# Fitting a minibinder to a halobacterial acetyltransferase

This site on a GNAT-family acetyltransferase from Halobacteria poses a mixed chemical problem: nonpolar patches, charged side chains and exposed loop backbone lie close together, and any polar group a binder covers must give up its water. Every structure and binding effect described here is computed, not measured.

Target sequence: MSRSEPYTASDTPIGHISTESPVQFTDRRDRLIRLRTIEGTPPDVDALVGMYADFGATDRAQGIPPIGTDRIREWLTGLTGIHVVAEHGDDPVGHAVLVPIDGGTGEDEDGETNDADADAGTGTSTDAVELAIFVHPDYQGARIGTETLGVLLDHGADSDADEVQLHVERSNDAAVALYRKYGFTAVDTRAIELRMRRSLAAPPTG

Starting 73-residue binder: MGLKTTSYTIFKKYFGNNSEKILEQLRDMKEEYGTSEEFLQRYIARYKEAPDVRQGARVAREALKEIARLLAR

Backbone model:
């Protein structure tokens, strides 16, 4: 049985999420959701393939997840980093990941002034990770993504990574607001997307 | 809606600069979700005009995003 640590309620929007695994909560539709990390074993991947096979066109971002179970399996098998899965019973219904940034994506090079300033002021680019969150279409709008984000960031804080980044469409006001509530700040703007970042360094007090 | 991100690092790790893999995914989205041939051909034309592999991949990434948006209407 996991025990939650007391946190100062005034500091973070995720202060009620236990850092001990597994985490359980009841979503807004009274479904019991379990949050756990996974190692990407073949059974873990097979279960996630089942979830991603239910994604439609609007659930995808830039062709991710790819279409087709073989392509989904290939994608997940090559996806390294910290993985947290939300489950309803035996079924994955959410998946969040912190993926190491290689520095070769090209987006990091487009904003020369912003990228130069960021690199000079904080940790190394090799210690940065990119955040992605995916929630099954039938489970969206029930805070599963929010709770999964909190657990993911707690595990990121325990890792060697110094910084988490994400890109979100500027028009997704709800997501931008929620990411700001979780400590992300906008650092540059691409045409229709915001690049946001947050430090993963543990609080000095504690 | 939710907390969806546009995952540049994840896109790059899966597709890389492999423009044929990206174009195949675009074709599959058209067949699976019914986008118009006109939209697909417009992005293929922009892709063919790209000056290098990186810009070609960027055009194809924009096409994947735009098709998903059009299908949401």
């Amino acid at each position: 049985m996991s025990r939650s640590e007391p946190y100062t309620a005034s500091d973070t929007p995720i202060g009620h999420i236990s850092t001990e695994s597994p985490v359980q909560f009841t979503d807004r539709r009274d479904r019991l959701i379990r949050l756990r990390t996974i190692e990407g074993t073949p059974p873990d991947v097979d279960a996630l393939v089942g979830m991603y096979a239910d994604f439609g066109a609007t659930d995808r971002a830039q062709g991710i997840p790819p279409i087709g179970t073989d392509r989904i399996r290939e994608w997940l098998t090559g996806l390294t980093g910290i993985h947290v899965v939300a489950e309803h019973g035996d079924d994955p219904v959410g998946h969040a990941v912190l993926v190491p940034i290689d520095g070769g994506t090209g987006e990091d090079e487009d904003g020369e002034t912003n990228d130069a300033d960021a690199d000079a002021g904080t940790g190394t680019s090799t210690d940065a990770v990119e955040l992605a969150i995916f929630v099954h279409p039938d489970y969206q709008g029930a805070r599963i993504g929010t709770e999964t984000l909190g657990v993911l960031l707690d595990h990121g804080a325990d890792s060697d990574a110094d910084e988490v980044q994400l890109h979100v469409e500027r028009s997704n006001d709800a997501a931008v607001a929620l990411y700001r509530k979780y400590g992300f700040t906008a650092v540059d703007t691409r045409a229709i997307e915001l690049r946001m970042r947050r430090s993963l360094a543990a609080p000095p007090t504690g | 809606m939710g907390l969806k991100t546009t995952s540049y690092t994840i896109f790059k790790k899966y597709f890389g600069n492999n423009s044929e893999k990206i174009l195949e995914q675009l074709r599959d989205m058209k067949e699976e979700y019914g986008t118009s041939e006109e939209f697909l051909q417009r992005y293929i034309a922009r892709y063919k005009e790209a000056p290098d592999v990186r810009q070609g991949a960027r055009v194809a990434r924009e096409a994947l995003k735009e098709i998903a948006r059009l299908l949401a209407r």

Each variant is compared with the template, the best design so far. Target residues are always labelled as such; all others belong to the binder.

## S7D/Y8R/M29Q

If I introduce S7D/Y8R/M29Q, does predicted binding go down?

Result: Yes, it drops sharply. In the template, loop residue S7 grazes target E130, Y8 in helix 1 lies against target Q62 and H167, and M29 in helix 2 touches target I67. The variant cannot be placed reliably, so repulsion between D7 and target E130 is only a possible cause.

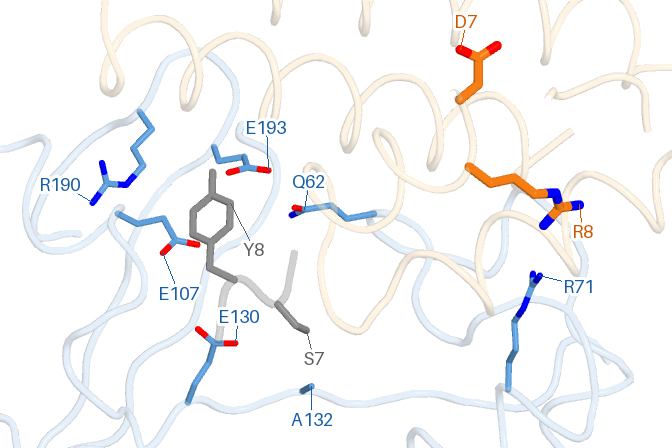
Y8R and S7D laid onto the template's pose near target Q62, E130 and E193, with old side chains gray, new ones orange and target residues blue. These views use one predicted model apiece and draw its polar contacts as dashes; some don't hold up in repeat predictions, and the text doesn't count them.

## M29L

Does M29L compromise modelled binding?

Result: Yes, it does. Leucine in helix 2 meets target I67 just as methionine does, so the contacts do not explain the decline.

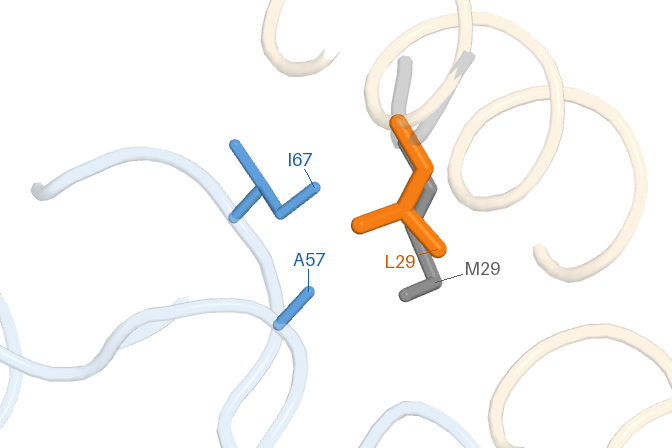
M29L beside target A57 and I67.

## K13H/Y33S/R54K

Is K13H/Y33S/R54K a predicted improvement over the template?

Result: No, it is a step backward. K13 in helix 1 and R54 in helix 4 give up salt bridges to target D102 and E109, although H13 hydrogen-bonds to the backbone of target G78. In helix 2, serine loses tyrosine's contacts with target G56, A57, R60 and I67. Any of these losses could contribute.

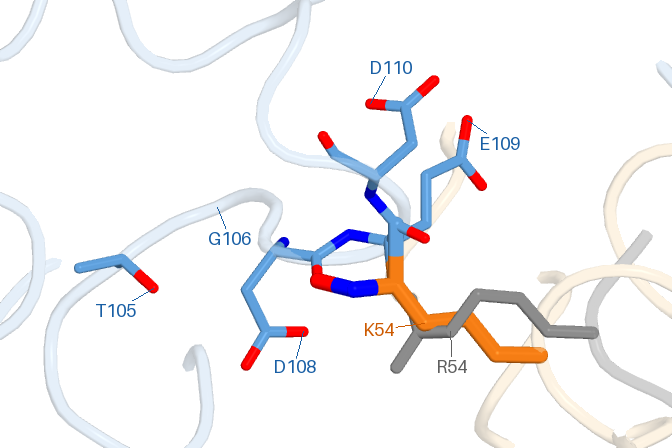
R54K near target D108, E109 and D110.

## A68L

Where does A68L land relative to the template in predicted binding?

Result: Below it. Alanine in helix 4 only brushes target A57 and T58. Leucine reaches target G63, but F15 loses contact with target I64, suggesting that the added bulk disturbs the neighboring fit.

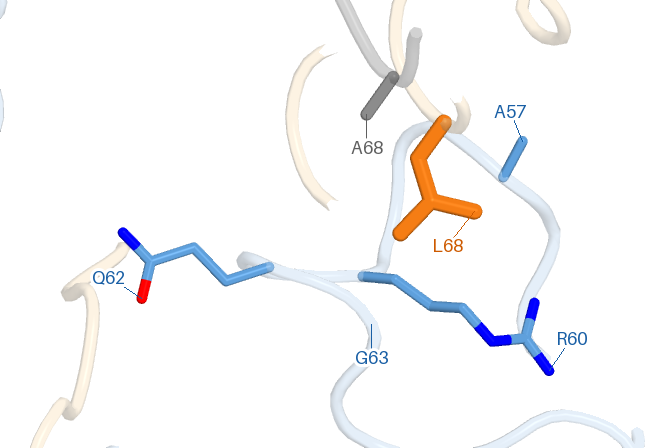
A68L near target A57, R60 and G63.

## Q25Y/Y33F/R61N

If I introduce Q25Y/Y33F/R61N, does computed binding go down?

Result: No, it goes up, and this variant becomes the template. In helix 2, Y25 adds target G63 to glutamine's contacts with target P66 and I67, while F33 retains only target A57. In helix 4, N61 stays against target Q62 and adds hydrogen bonds to its backbone and to target E169. A broad ring and a short amide plausibly suit this loop, but no change is tested alone.

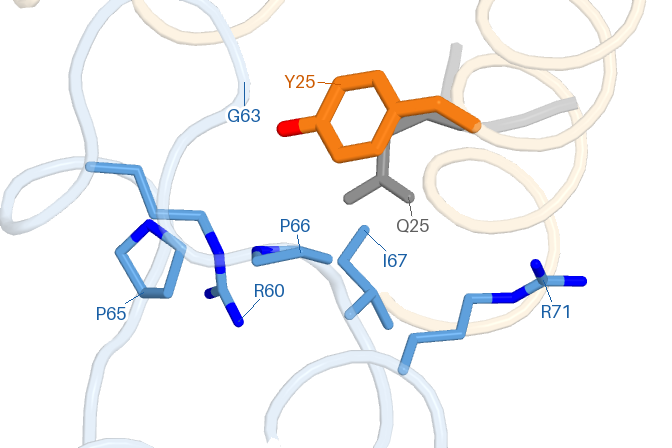
Q25Y beside target G63, P66 and I67.

## T9Y/R58I/N61K

Does T9Y/R58I/N61K compromise predicted binding?

Result: Yes, it weakens. In helix 1, Y9 trades threonine's hydrogen bonds with target E130 for bonds to the backbone of target P100 and D102. K61 forms a salt bridge with target E169 but loses the bond to target Q62's backbone. Position 58 makes little contact either way. The shorter polar residues may fit more precisely.

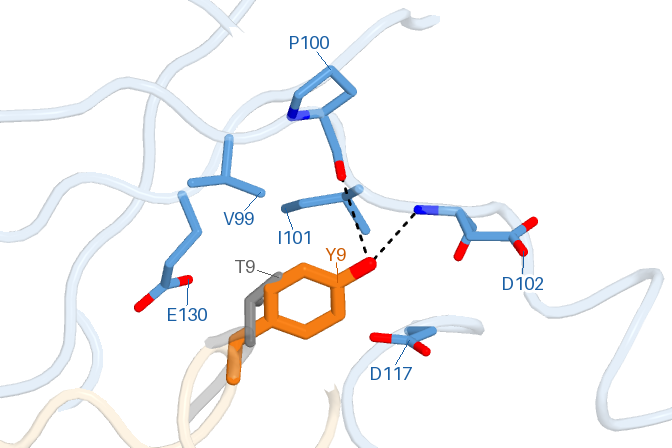
T9Y among target P100, I101, D102 and E130.

## G2T

Is G2T expected to bind better than the template?

Result: No, it is on par, and the template stays. This loop position hydrogen-bonds to target N172 through its backbone, which either residue can supply.

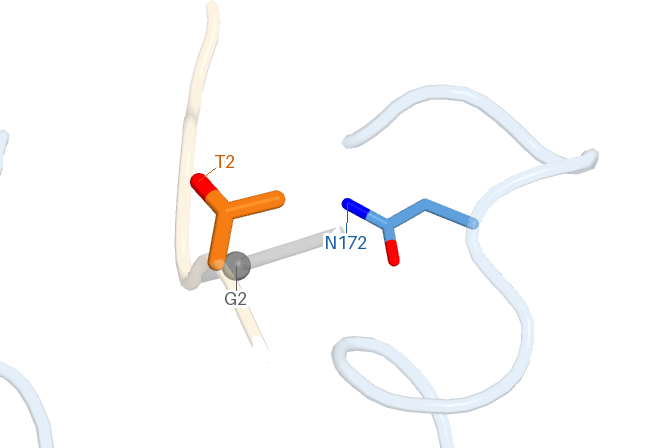
G2T beside target N172.

## D28E/E32D/R54D

Where does D28E/E32D/R54D land against the template in modelled binding?

Result: Far below it. In helix 2, E28 keeps the salt bridge to target R71, but positions 28 and 32 both leave target I67. D54 loses arginine's faint contact with target E193, and N61 loses its bond to target E169. Reduced packing and extra negative charge near an acidic surface may both contribute.

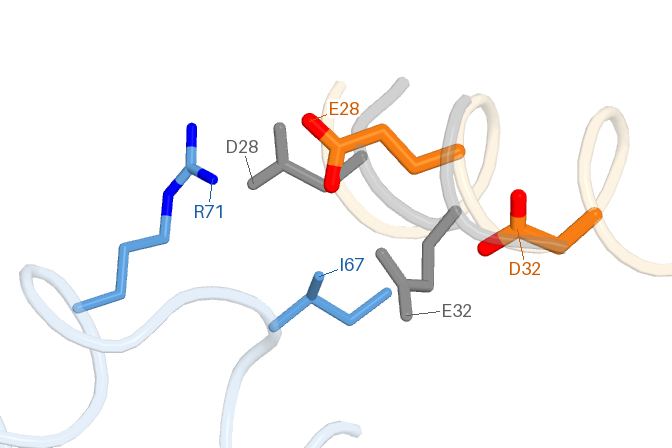
D28E and E32D near target I67 and R71.

## L64E

If I introduce L64E, does predicted binding go down?

Result: No, it goes up, and E64 joins the template. Leucine in helix 4 rests against target A57, R60, A61 and Q62. Glutamate still touches target R60 and A61 and adds hydrogen bonds to the backbone of target Q62 and G63. Its carboxylate probably satisfies backbone NH groups, which leucine cannot do.

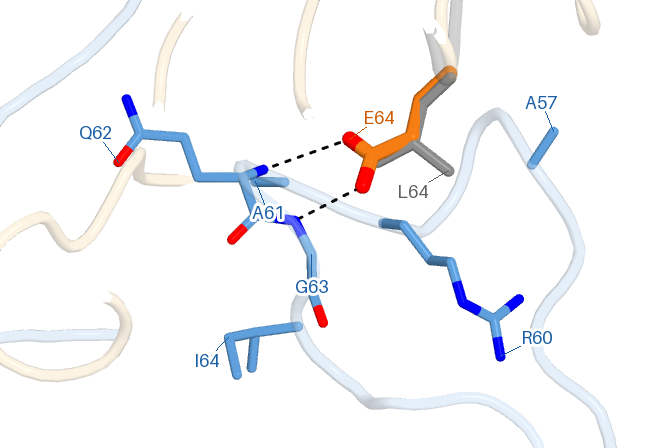
L64E beside target R60, A61, Q62 and G63.

## A57M

Does A57M in the binder compromise computed binding?

Result: Yes, it falls. Both residues touch target Q62 from helix 4, but with methionine N61 loses its bond to that residue's backbone and E64 leaves target A61. The larger side chain may crowd its neighbors.

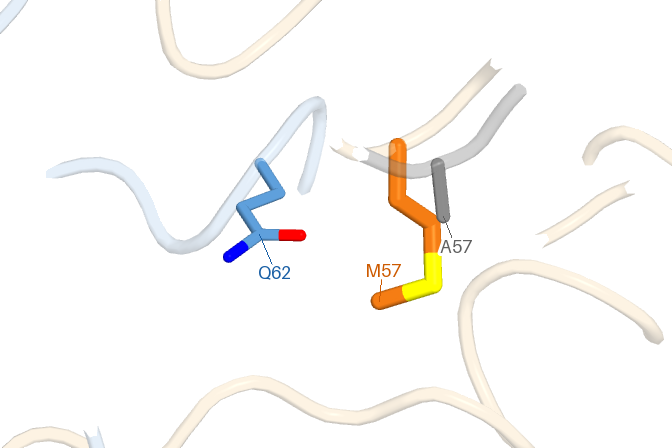
A57M beside target Q62.

## L3I/Y8K/M29I

Is L3I/Y8K/M29I a predicted improvement over the template?

Result: No, it is a large step backward. Loop residue L3 occupies a pocket lined by target I133, G145, A175, L178 and Y179; isoleucine misses target A175. K8 keeps the backbone bond to target E130 and touches target H167, while I29 nearly loses target I67. Branching close to the backbone may fit poorly, though the three effects cannot be separated.

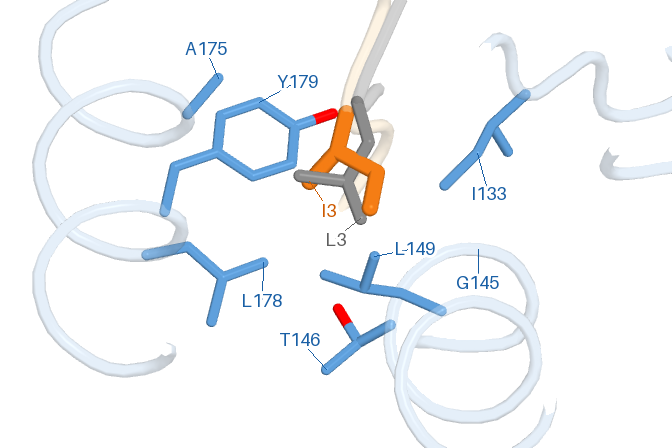
L3I among target I133, A175, L178 and Y179.

## F11R

Where does F11R land relative to the template in expected binding?

Result: Far below it. Arginine in helix 1 keeps phenylalanine's contact with target Q62 and even adds a hydrogen bond. However, S7 and Y14 lose hydrogen bonds to target E130 and E74, and Y25 leaves target P66. Phenylalanine may help hold the wider interface in position.

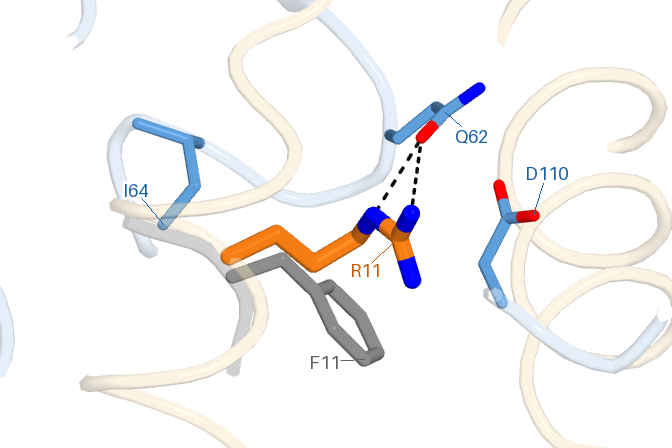
F11R near target Q62 and I64.

## L3F/Y14R/D28M

If I introduce L3F/Y14R/D28M, does modelled binding go down?

Result: Yes, it drops. F3 gains target T146 but loses target I133 and A175. In helix 1, R14 bonds to target G63's backbone but gives up tyrosine's contacts with target I64, E74 and W75. M28 keeps target I67 without the salt bridge to target R71. The new contacts apparently fail to repay the losses.

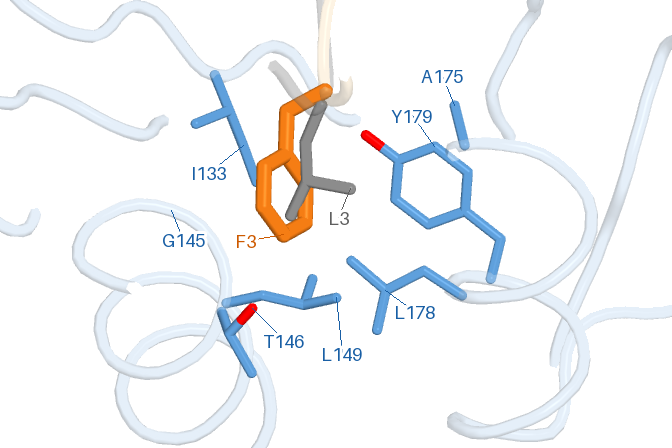
L3F among target I133, T146, A175 and Y179.

## E64W

Does E64W compromise predicted binding?

Result: Yes, severely. Tryptophan spreads farther, reaching target A57 and I67, but forfeits glutamate's bonds to the backbone of target Q62 and G63. Together with L64E, this suggests that accepting hydrogen bonds matters more here than covering surface.

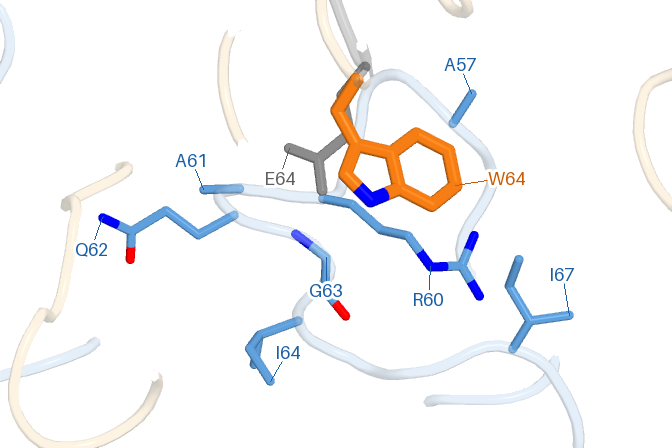
E64W near target A57, Q62, G63 and I67.

## R54Y

Is R54Y an improvement in computed binding?

Result: No, it is on par, and R54 stays. Arginine only skims target H167 and E193, and tyrosine only skims target R190, consistent with a peripheral position in this template.

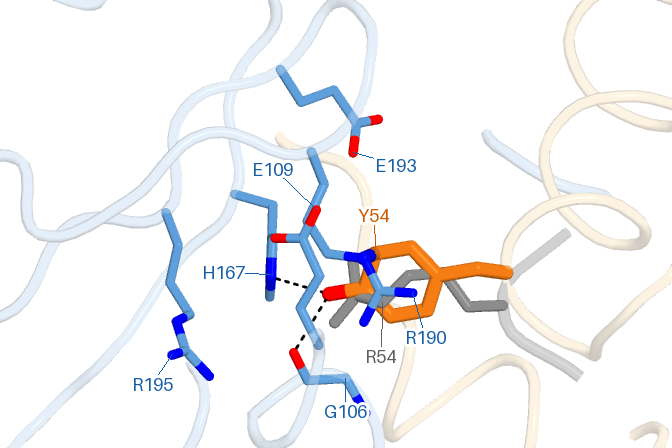
R54Y near target H167, R190 and E193.

## F15Y/E24R/E32R

Where does F15Y/E24R/E32R land relative to the template in predicted binding?

Result: Above it, and all three changes are kept. Y15 in helix 1 retains contact with target G63 and adds a hydrogen bond to its backbone. R32 exchanges contact with target I67 for bonds to the backbone of target A53 and F55. R24 touches target R71 but loses the salt bridge. The new backbone bonds may outweigh placing like charges near target R60 and R71, though no change is isolated.

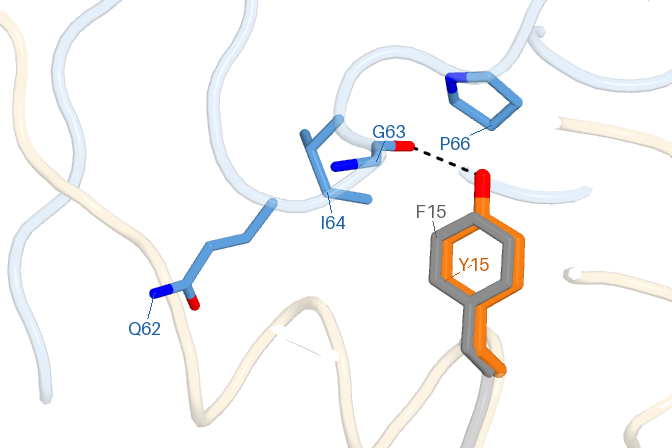
F15Y beside target Q62, G63 and I64.

## What this target wants from a binder

The best design carries F15Y/E24R/Q25Y/E32R/Y33F/R61N/L64E and is predicted to bind far better than the start.

Final sequence: MGLKTTSYTIFKKYYGNNSEKILRYLRDMKERFGTSEEFLQRYIARYKEAPDVRQGARVANEAEKEIARLLAR

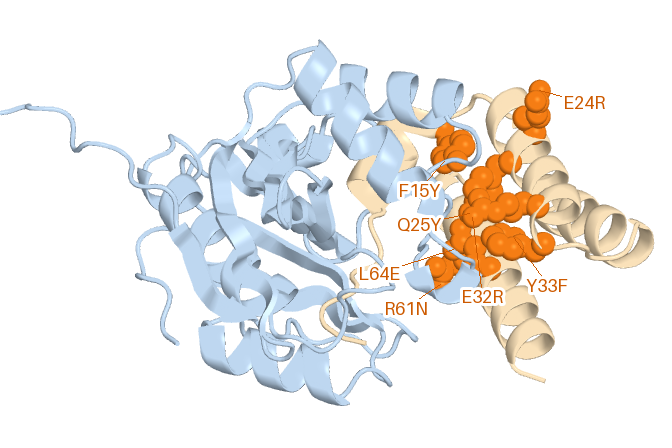
The final complex, with the target pale blue, the binder pale orange and side chains that differ from the start as orange spheres.

The predictions favor hydrogen bonds to the target's exposed backbone, especially at target Q62 and G63. Glutamate at binder position 64 is the clearest case. Asparagine at 61, tyrosine at 15 and arginine at 32 fit the pattern, though each arrives with other changes.

They also favor designs that keep closely fitted packing: L3 in the pocket by target Y179, I10 and Y14 against target W75, F11 against target Q62, and Y25 and M29 against target I67. Polar support comes from T6 at target H167 and E193, T9 at target E130, and K13 at target D102. T6 and I10 are never varied, so their roles rest on modelled contacts alone.

The predictions disfavor extra bulk at binder positions 57 and 68, hydrophobic residues at 64, arginine at 11 and the tested replacements for M29. A new contact is best judged together with what its neighbors lose.